# Fitting a minibinder to a Sphingomonas heme-binding protein

The surface covered on this Sphingomonas heme-binding protein was a largely hydrophobic, helical patch of methionine, leucine, alanine and phenylalanine, with accessible glycine backbone and arginines nearby. The binder was a 66-residue minibinder with two helices joined by a loop.

Target sequence: MPLPSCAGSRSKPKQGSIRYDRFGRHDVTLTLAEAQAMAAAVQDAATTRALQPLAIVVLDAGSHDLVVLRSERAGFYRVEIARAKATSCLGMGLDGAELADRAKAAPAFYAALAATMSGGMLPMPGGVLLRDATGMVVGAVGVSGDTGANDDLAIRDGLTAVRQTS

Starting binder: SSLDLSGMRIRSLEALLRALEAAAVQYQAEYEEAGNISPEAYRGVMDKIERSIEEVRRALRRRRRQ

The two are predicted to dock like this:
Amino acid sequence: MPLPSCAGSRSKPKQGSIRYDRFGRHDVTLTLAEAQAMAAAVQDAATTRALQPLAIVVLDAGSHDLVVLRSERAGFYRVEIARAKATSCLGMGLDGAELADRAKAAPAFYAALAATMSGGMLPMPGGVLLRDATGMVVGAVGVSGDTGANDDLAIRDGLTAVRQTS
Amino acid sequence: SSLDLSGMRIRSLEALLRALEAAAVQYQAEYEEAGNISPEAYRGVMDKIERSIEEVRRALRRRRRQ
């Protein structure tokens, strides 16, 4: 069953123009199907790597949850950590591995950000920006449950798998 | 945005204020130079920094009146 569009206007603009979202691009939207595929690929990678139980969060470009998965043995705080990793990527425009390096170089800056963000600034590996074919950021994925480095590897493996099936 | 400032002395609040003001400047520079931060993300983060700055300034005014 296709999901209905609930926008107030169902018609396109008069000349067939596509209505853009508030970010100026209609076709940059990360769909739920794409987010589900990404989360599944990350989980498959985690299983292949025998990682600890994970939480996986996929956000759209506006930092809204599209997918939240928690392995039933993952700790109760892992979803919040995964979300914070992904939100941090969107807020800073960088992958978590680079955020971690920058936080080492500028600890006062990142500490101040963390103090103001109420858990939305976590500069650690295990968060990755999701981009469309033109390089535009369309969302982010965050993972928590193993080491940050292993969380990051699961994402990288998942990205490879998703790109190979497109 | 809710900093817990209870129990902080004036010198600690002053140090926190300086750190937050520097963070606002640096975050704006990151936005202007990197090109990877959306205008919505920038506004959201900057709004939180600015609210925190005002909370610290208000706390300093209260402490200094004692």
């Amino acid at each position: 069953m296709p999901l209905p569009s609930c926008a107030g206007s169902r018609s396109k603009p008069k000349q067939g123009s596509i209505r853009y979202d508030r970010f100026g691009r209609h076709d940059v939207t990360l769909t739920l199907a794409e987010a589900q595929a990404m989360a599944a690929a990350v989980q498959d990678a985690a299983t292949t790597r025998a990682l600890q139980p994970l939480a996986i969060v996929v956000l759209d470009a506006g930092s809204h949850d599209l997918v939240v998965l928690r392995s039933e043995r993952a700790g109760f705080y892992r979803v919040e950590i995964a979300r914070a990793k992904a939100t941090s990527c969107l807020g800073m425009g960088l992958d978590g591995a680079e955020l971690a390096d920058r936080a080492k170089a500028a600890p006062a800056f990142y500490a101040a950000l963390a103090a103001t963000m109420s858990g939305g600034m976590l500069p650690m590996p295990g968060g990755v920006l999701l981009r469309d074919a033109t390089g535009m950021v369309v969302g982010a994925v965050g993972v928590s449950g193993d080491t940050g480095a292993n969380d990051d590897l699961a994402i990288r493996d998942g990205l490879t798998a998703v790109r190979q099936t497109s | 945005s809710s900093l817990d400032l209870s129990g902080m002395r004036i010198r600690s609040l002053e140090a926190l204020l300086r750190a937050l003001e520097a963070a606002a400047v640096q975050y704006q520079a990151e936005y202007e130079e990197a090109g990877n931060i959306s205008p919505e993300a920038y506004r959201g983060v900057m709004d939180k920094i600015e609210r925190s700055i005002e909370e610290v300034r208000r706390a300093l005014r209260r402490r200094r009146r004692q």

Every structure and outcome here came from computational prediction, and none was measured in an assay.

At the start, binder helix 1 set A23, Q26 and Y27 against target F109, while its E30 formed a salt bridge with target R102. The connecting loop covered target M92 and G93, helix 2 met target L113, T116 and M117, and the N-terminal tail reached target A115 and S118. Each candidate was made from, and compared with, the working design, meaning the best one up to that point.

## The helices and the patch they cover

With Q26P+Y27K+I37A+K48E swapped in, the first candidate ended up a far weaker predicted binder. Binder Q26 and Y27 had covered target F109, with Y27 also hydrogen-bonding to the backbone of target G91, while I37 and K48 had rested against target M92 and M117, respectively. The candidate could not be placed reliably. Proline in a helix and the loss of an aromatic ring were both plausible causes, but neither was isolated.

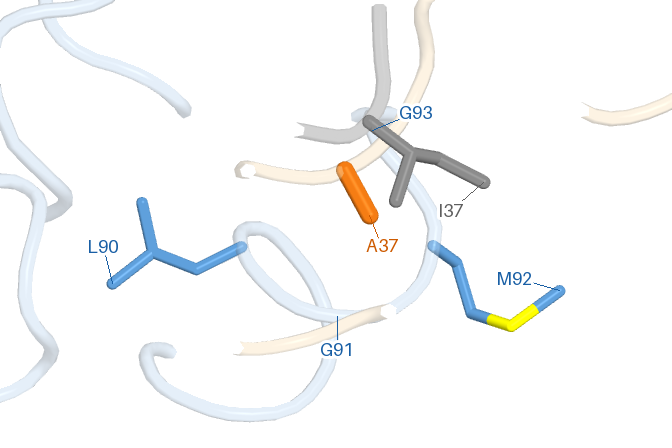
Binder I37A laid onto the earlier pose near target G91, M92 and G93, with the old side chain gray, the new one orange and target residues blue. These views use one predicted model apiece and draw its polar contacts as dashes; the text goes by what most predictions agree on, which may be fewer bonds.

E40H, in helix 2, raised predicted binding. The glutamate had only grazed target G62, whereas the histidine settled against it, and the binder shifted its pose. Glycine leaves the backbone accessible, which may suit a flat ring better than a flexible, charged side chain, although the shift could also have contributed. E40H entered the working design.

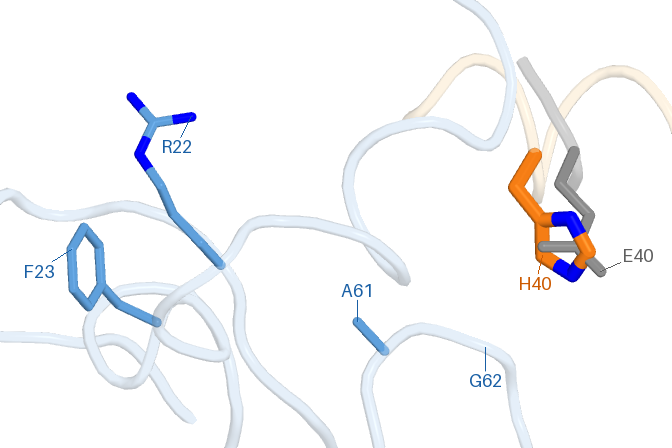
Binder E40H beside target R22, F23, A61 and G62.

The predicted outcome of L3M+Q26N+I37V+V45A for engagement of the target was a large loss. Binder L3 had contacted target A115, Q26 target F109, I37 target M92, and V45 target G91 and M117. No dependable arrangement emerged afterward. Three of the edits shortened side chains, so the fit may have loosened even though the chemistry stayed similar.

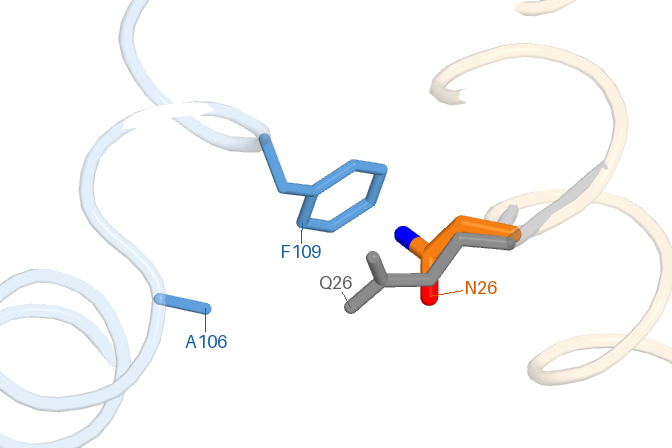
Binder Q26N overlaid on the earlier pose, with target A106 and F109.

The candidate bearing S1A+A23V+N36F+I49R was predicted to stick far worse than the working design. Binder S1 had been only in passing contact with target S118, but A23, N36 and I49 had sat against target F109, G93 and L113, respectively. The new placement was uncertain. My main suspect was the charged arginine facing a leucine, though crowding from valine or phenylalanine was also possible.

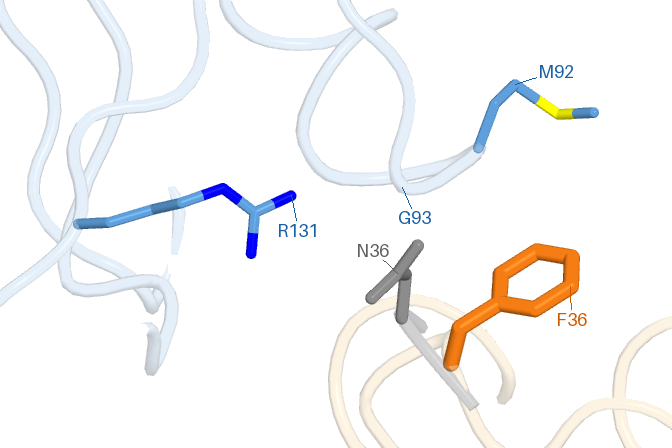
Binder N36F superimposed on the earlier pose near target M92, G93 and R131.

## The connecting loop and the N-terminal tail

Swapping in S2N+A34N+N36D+Y42F gave a much stronger predicted binder. Where A34 had made no lasting contact, binder N34 hydrogen-bonded to the backbone of target M92 and G93. Binder D36 kept the contact with target G93, added target V137 and formed a salt bridge with target R131. Binder N2 newly reached target S118, and the unedited E30 gained contact with target M92. Position 42 had no consistent partner before or after.

The loop offered the likeliest explanation, since an amide suits exposed backbone and a carboxylate complements arginine. The edits arrived together, however, so the credit could not be divided. All four were carried forward.

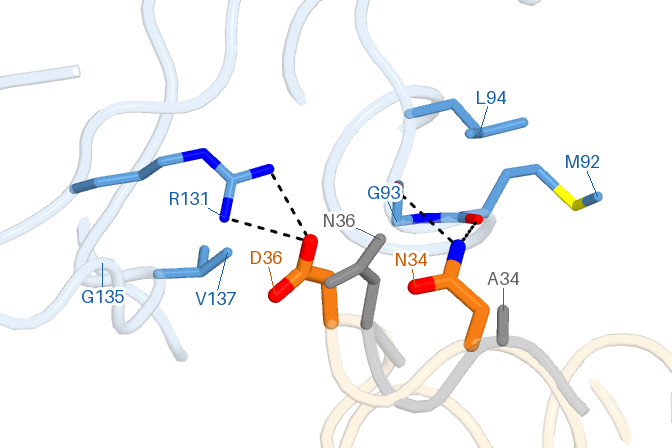
Binder N36D and A34N with target M92, G93, R131 and V137.

N2F+L3Y+I37Y+K48Q sharply lowered computed binding. In the tail, binder N2 and L3 had lain against target S118 and A115, while I37 and K48 had met target M92 and M117. The prediction settled on no trustworthy complex. Three new aromatic rings may have been too bulky for sites that had held smaller residues.

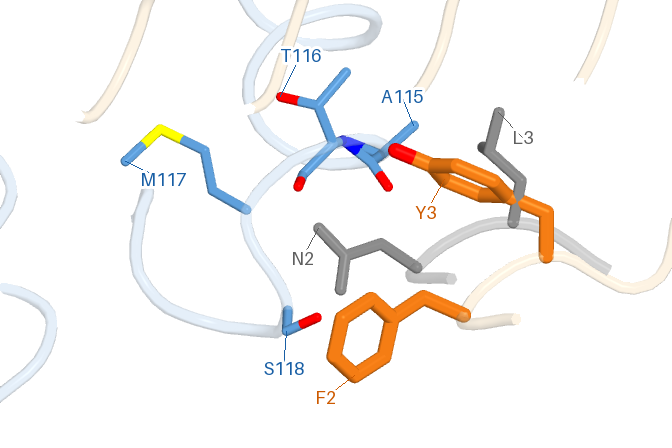
Binder N2F and L3Y laid onto the earlier pose beside target A115 through S118.

## The face over target F109, M92 and M117

For L20M+Q26L+V45I+I49V, the modelled result was a steep drop in engagement. Binder L20 had just skimmed target A112 and T116, while Q26, V45 and I49 had leaned on target F109, M117 and L113, respectively. With the candidate's position unresolved, there were no new contacts to inspect. All the replacements were hydrophobic, which suggested that matching the greasy character of this patch was not sufficient.

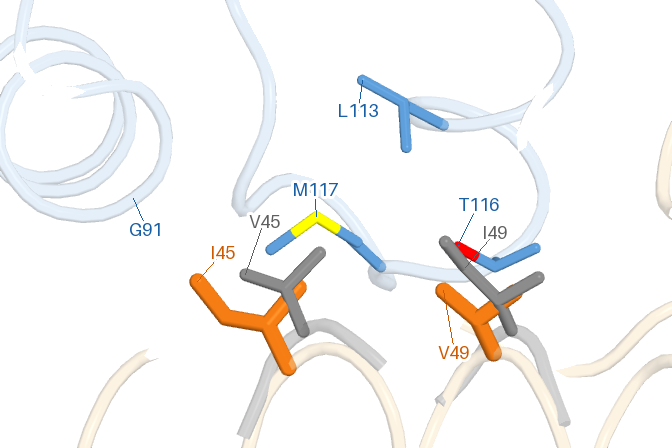
Binder I49V and V45I on the earlier pose, with target G91, L113, T116 and M117.

The binder carrying Q26G+Y27L+K48Q+I49A was expected to hold the target far less well than the working design. The edits removed the binder side chains that had covered target F109 and bonded to target G91, and altered those facing target M117 and L113. No convincing binding mode remained. Lost side-chain volume could account for that, as could glycine's tendency to loosen a helix.

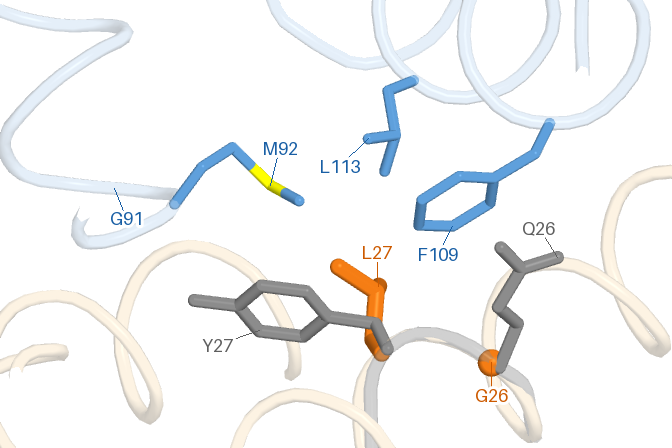
Binder Y27L and Q26G overlaid on the earlier pose near target G91, M92, F109 and L113.

## Around target M92 and the arginines

With L3R+E30A+N34H+I37A in place, the binder came out much weaker in the prediction. Binder L3 had touched target A115, E30 had paired with target R102, N34 had bonded to the backbone of target M92 and G93, and I37 had nestled against target M92. The candidate's docking was too uncertain to interpret. Three edits converged on the surroundings of target M92, so their effects may have compounded.

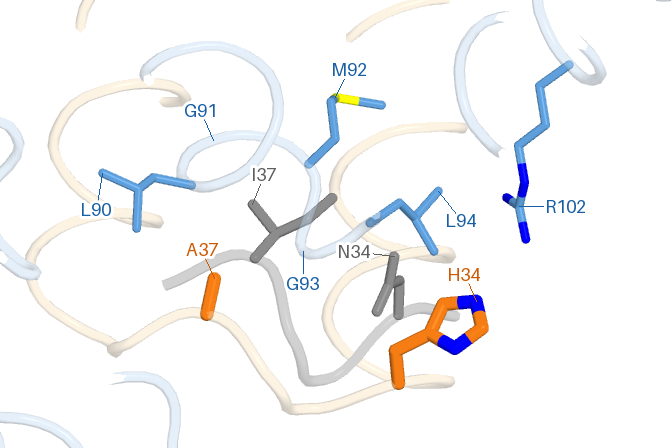
Binder N34H and I37A with target M92, G93 and R102.

E30M+D36N+S38T+R51E greatly reduced predicted binding. Binder M30 still lay against target M92 and F109 but could not form the salt bridge with target R102. Binder N36 stayed beside target G93 and V137, with a hydrogen bond to target R131 replacing that salt bridge. Binder T38 brushed target A61, and position 51 had no stable contact either way. Because the packing largely survived, the lost charge pairs were a reasonable, though unisolated, explanation.

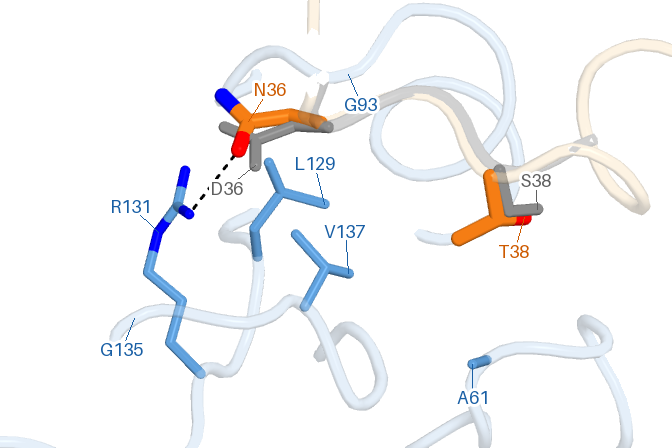
Binder D36N and S38T near target A61, G93, R131 and V137.

The computed effect of I37N alone was a large loss of engagement. The binder's isoleucine had pressed against target M92, and with asparagine there the complex was no longer well defined. A polar amide is a poor partner for methionine, so this position probably needed a hydrophobic side chain. That would also fit the earlier candidates containing I37A, I37V or I37Y if size and shape mattered too, although each carried other edits.

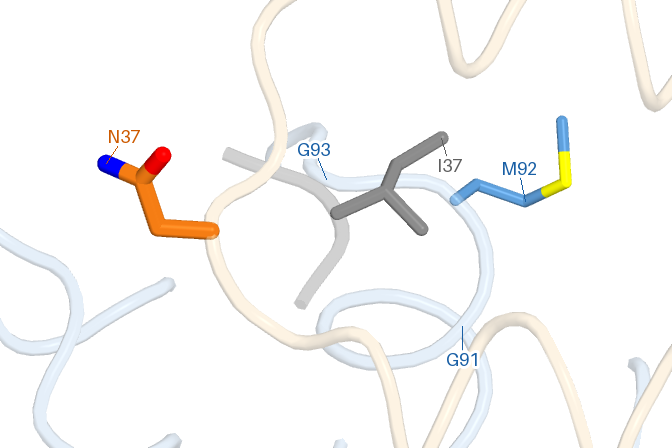
Binder I37N superimposed on the earlier pose beside target G91, M92 and G93.

The candidate with N2S+E30A+V45I+K48R was predicted to stick less well than the working design. Binder S2 made only glancing contact with target A115 and S118, and A30 gave up the glutamate's contacts with target M92, R102 and F109. Binder I45 and R48 both kept target M117, with I45 also reaching target G91. The loss was milder than for the candidate containing E30M, so removing the salt bridge to target R102 did not always bring a large penalty.

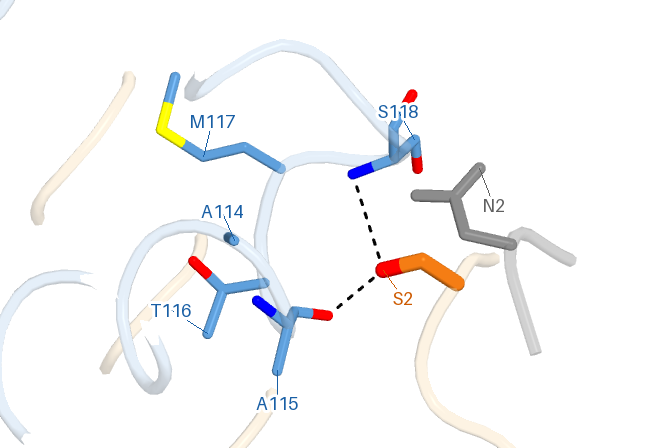
Binder N2S beside target A114 through S118.

## Side chains facing target G91, R131 and F109

Swapping in Y27F left a far weaker predicted binder. The ring still contacted target M92 and F109, but without the hydroxyl it lost the hydrogen bond to the backbone of target G91. Binder E30 also lost contact with target M92, as did H40 with target G62. The hydroxyl therefore seemed to help position the binder as well as supplying its own bond.

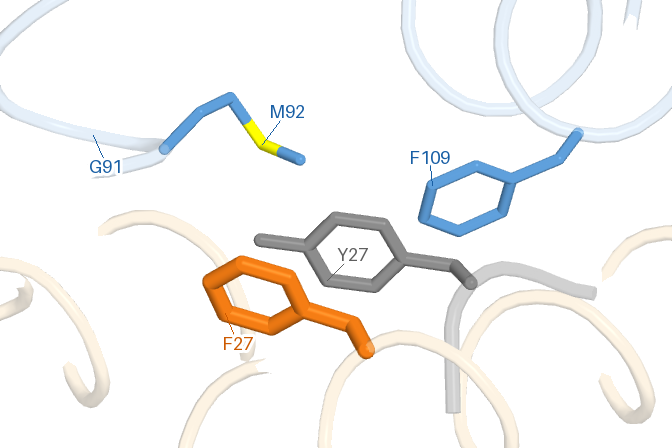
Binder Y27F with target G91, M92 and F109.

D36E lowered modelled binding. The binder's glutamate preserved the salt bridge with target R131 and the contact with target G93, but no longer met target V137. Charge alone was apparently not the whole requirement, and the shorter aspartate probably seated the loop more snugly.

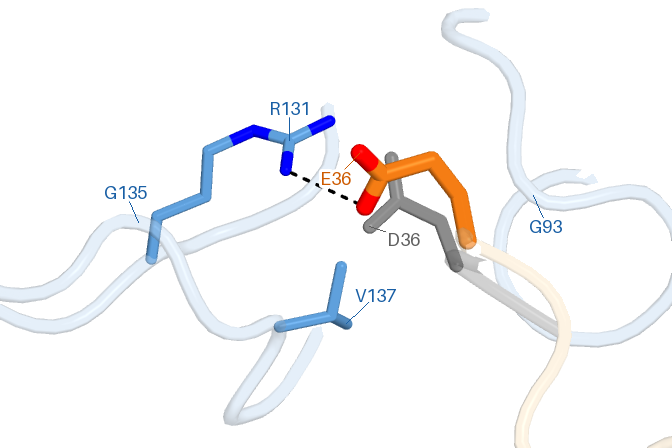
Binder D36E with target G93, R131, G135 and V137.

For Q26I, the predicted outcome was a large loss of engagement. Isoleucine touched target F109 just as glutamine had, while binder E30 lost its contact with target M92. That small change did not readily explain the size of the drop. A side chain branched close to the backbone may have fitted this part of helix 1 less well.

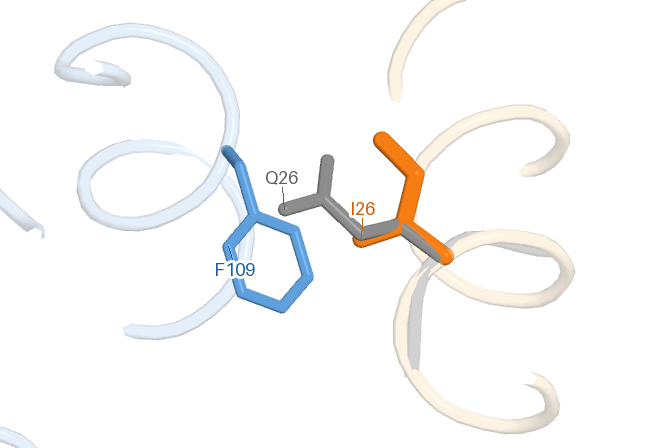
Binder Q26I beside target F109.

The binder bearing Q26E+E30W+N34R+D36N was computed to stick much worse than the working design. Binder E30 and D36 had supplied the salt bridges to target R102 and R131, N34 had bonded to target backbone, and Q26 had met target F109. No reliable pose was found. Removing those acids while adding arginine near a positively charged surface was plausibly costly, and tryptophan may have added crowding.

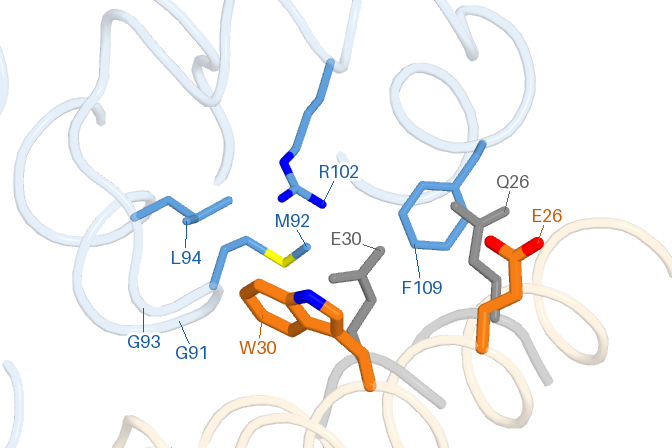
Binder E30W and Q26E near target M92, R102 and F109.

## Helix 1 opposite target A112 and T116

L20F raised predicted binding. The binder's leucine had scarcely reached target A112 and T116, whereas phenylalanine lay against both and against target A115, with a shift in pose. These small target side chains probably left room for a broad ring. Methionine had appeared here only alongside other edits, so its own effect remained unknown. L20F was kept.

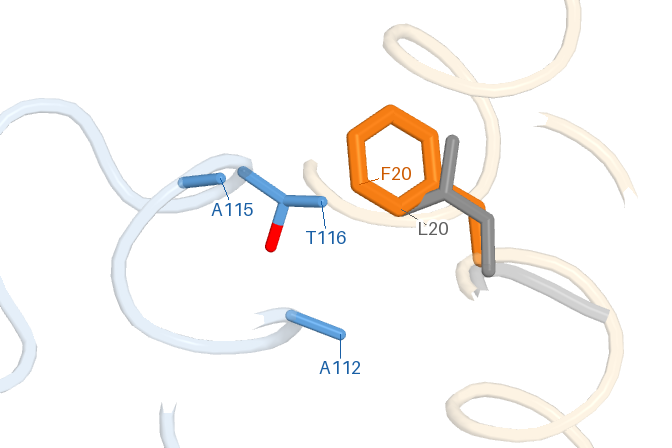
Binder L20F with target A112, A115 and T116.

## The interface as a whole

The best design overall carried S2N+L20F+A34N+N36D+E40H+Y42F. It was predicted to bind far better than the starting binder, with a confidently modelled interface.

Final binder: SNLDLSGMRIRSLEALLRAFEAAAVQYQAEYEENGDISPHAFRGVMDKIERSIEEVRRALRRRRRQ

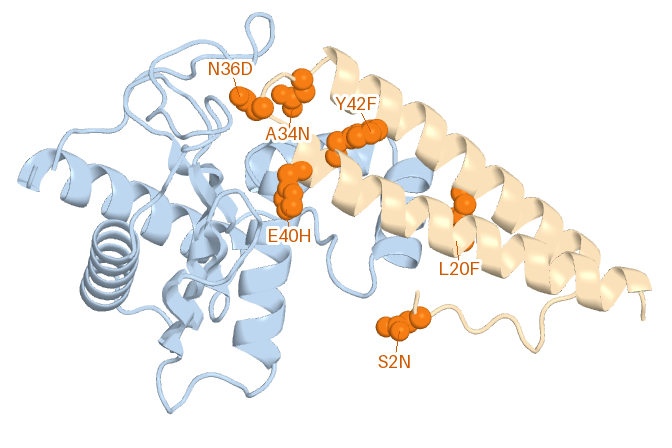
The whole final complex, with the target pale blue, the binder pale orange and side chains that differ from the start as orange spheres.

On binder helix 1, the predictions favored phenylalanine at 20 over target A112, A115 and T116, glutamine at 26 beside target F109, and tyrosine at 27, whose hydroxyl reached the backbone of target G91. In the loop, they favored a short acid at 36 for target R131 and V137, and hydrophobic isoleucine at 37 for target M92. An acid at 30 for target R102 and an amide at 34 for the backbone of target M92 and G93 also looked useful, though that evidence came from combined edits.

On helix 2, histidine at 40 was preferred to glutamate beside target G62. Binder V45, K48, I49 and S52 covered target L113, T116 and M117, while binder L3 and A23 met target A115 and F109, but none of these was tested alone.

The predictions argued against removing the hydroxyl at 27, putting a polar amide at 37, lengthening the acid at 36 or placing isoleucine at 26. More tentatively, they disfavored helix breakers and neutralizing both acids that faced the target's arginines. Overall, they favored closely fitted hydrophobic contacts, held in position by hydrogen bonds to the target's backbone and by complementary charges.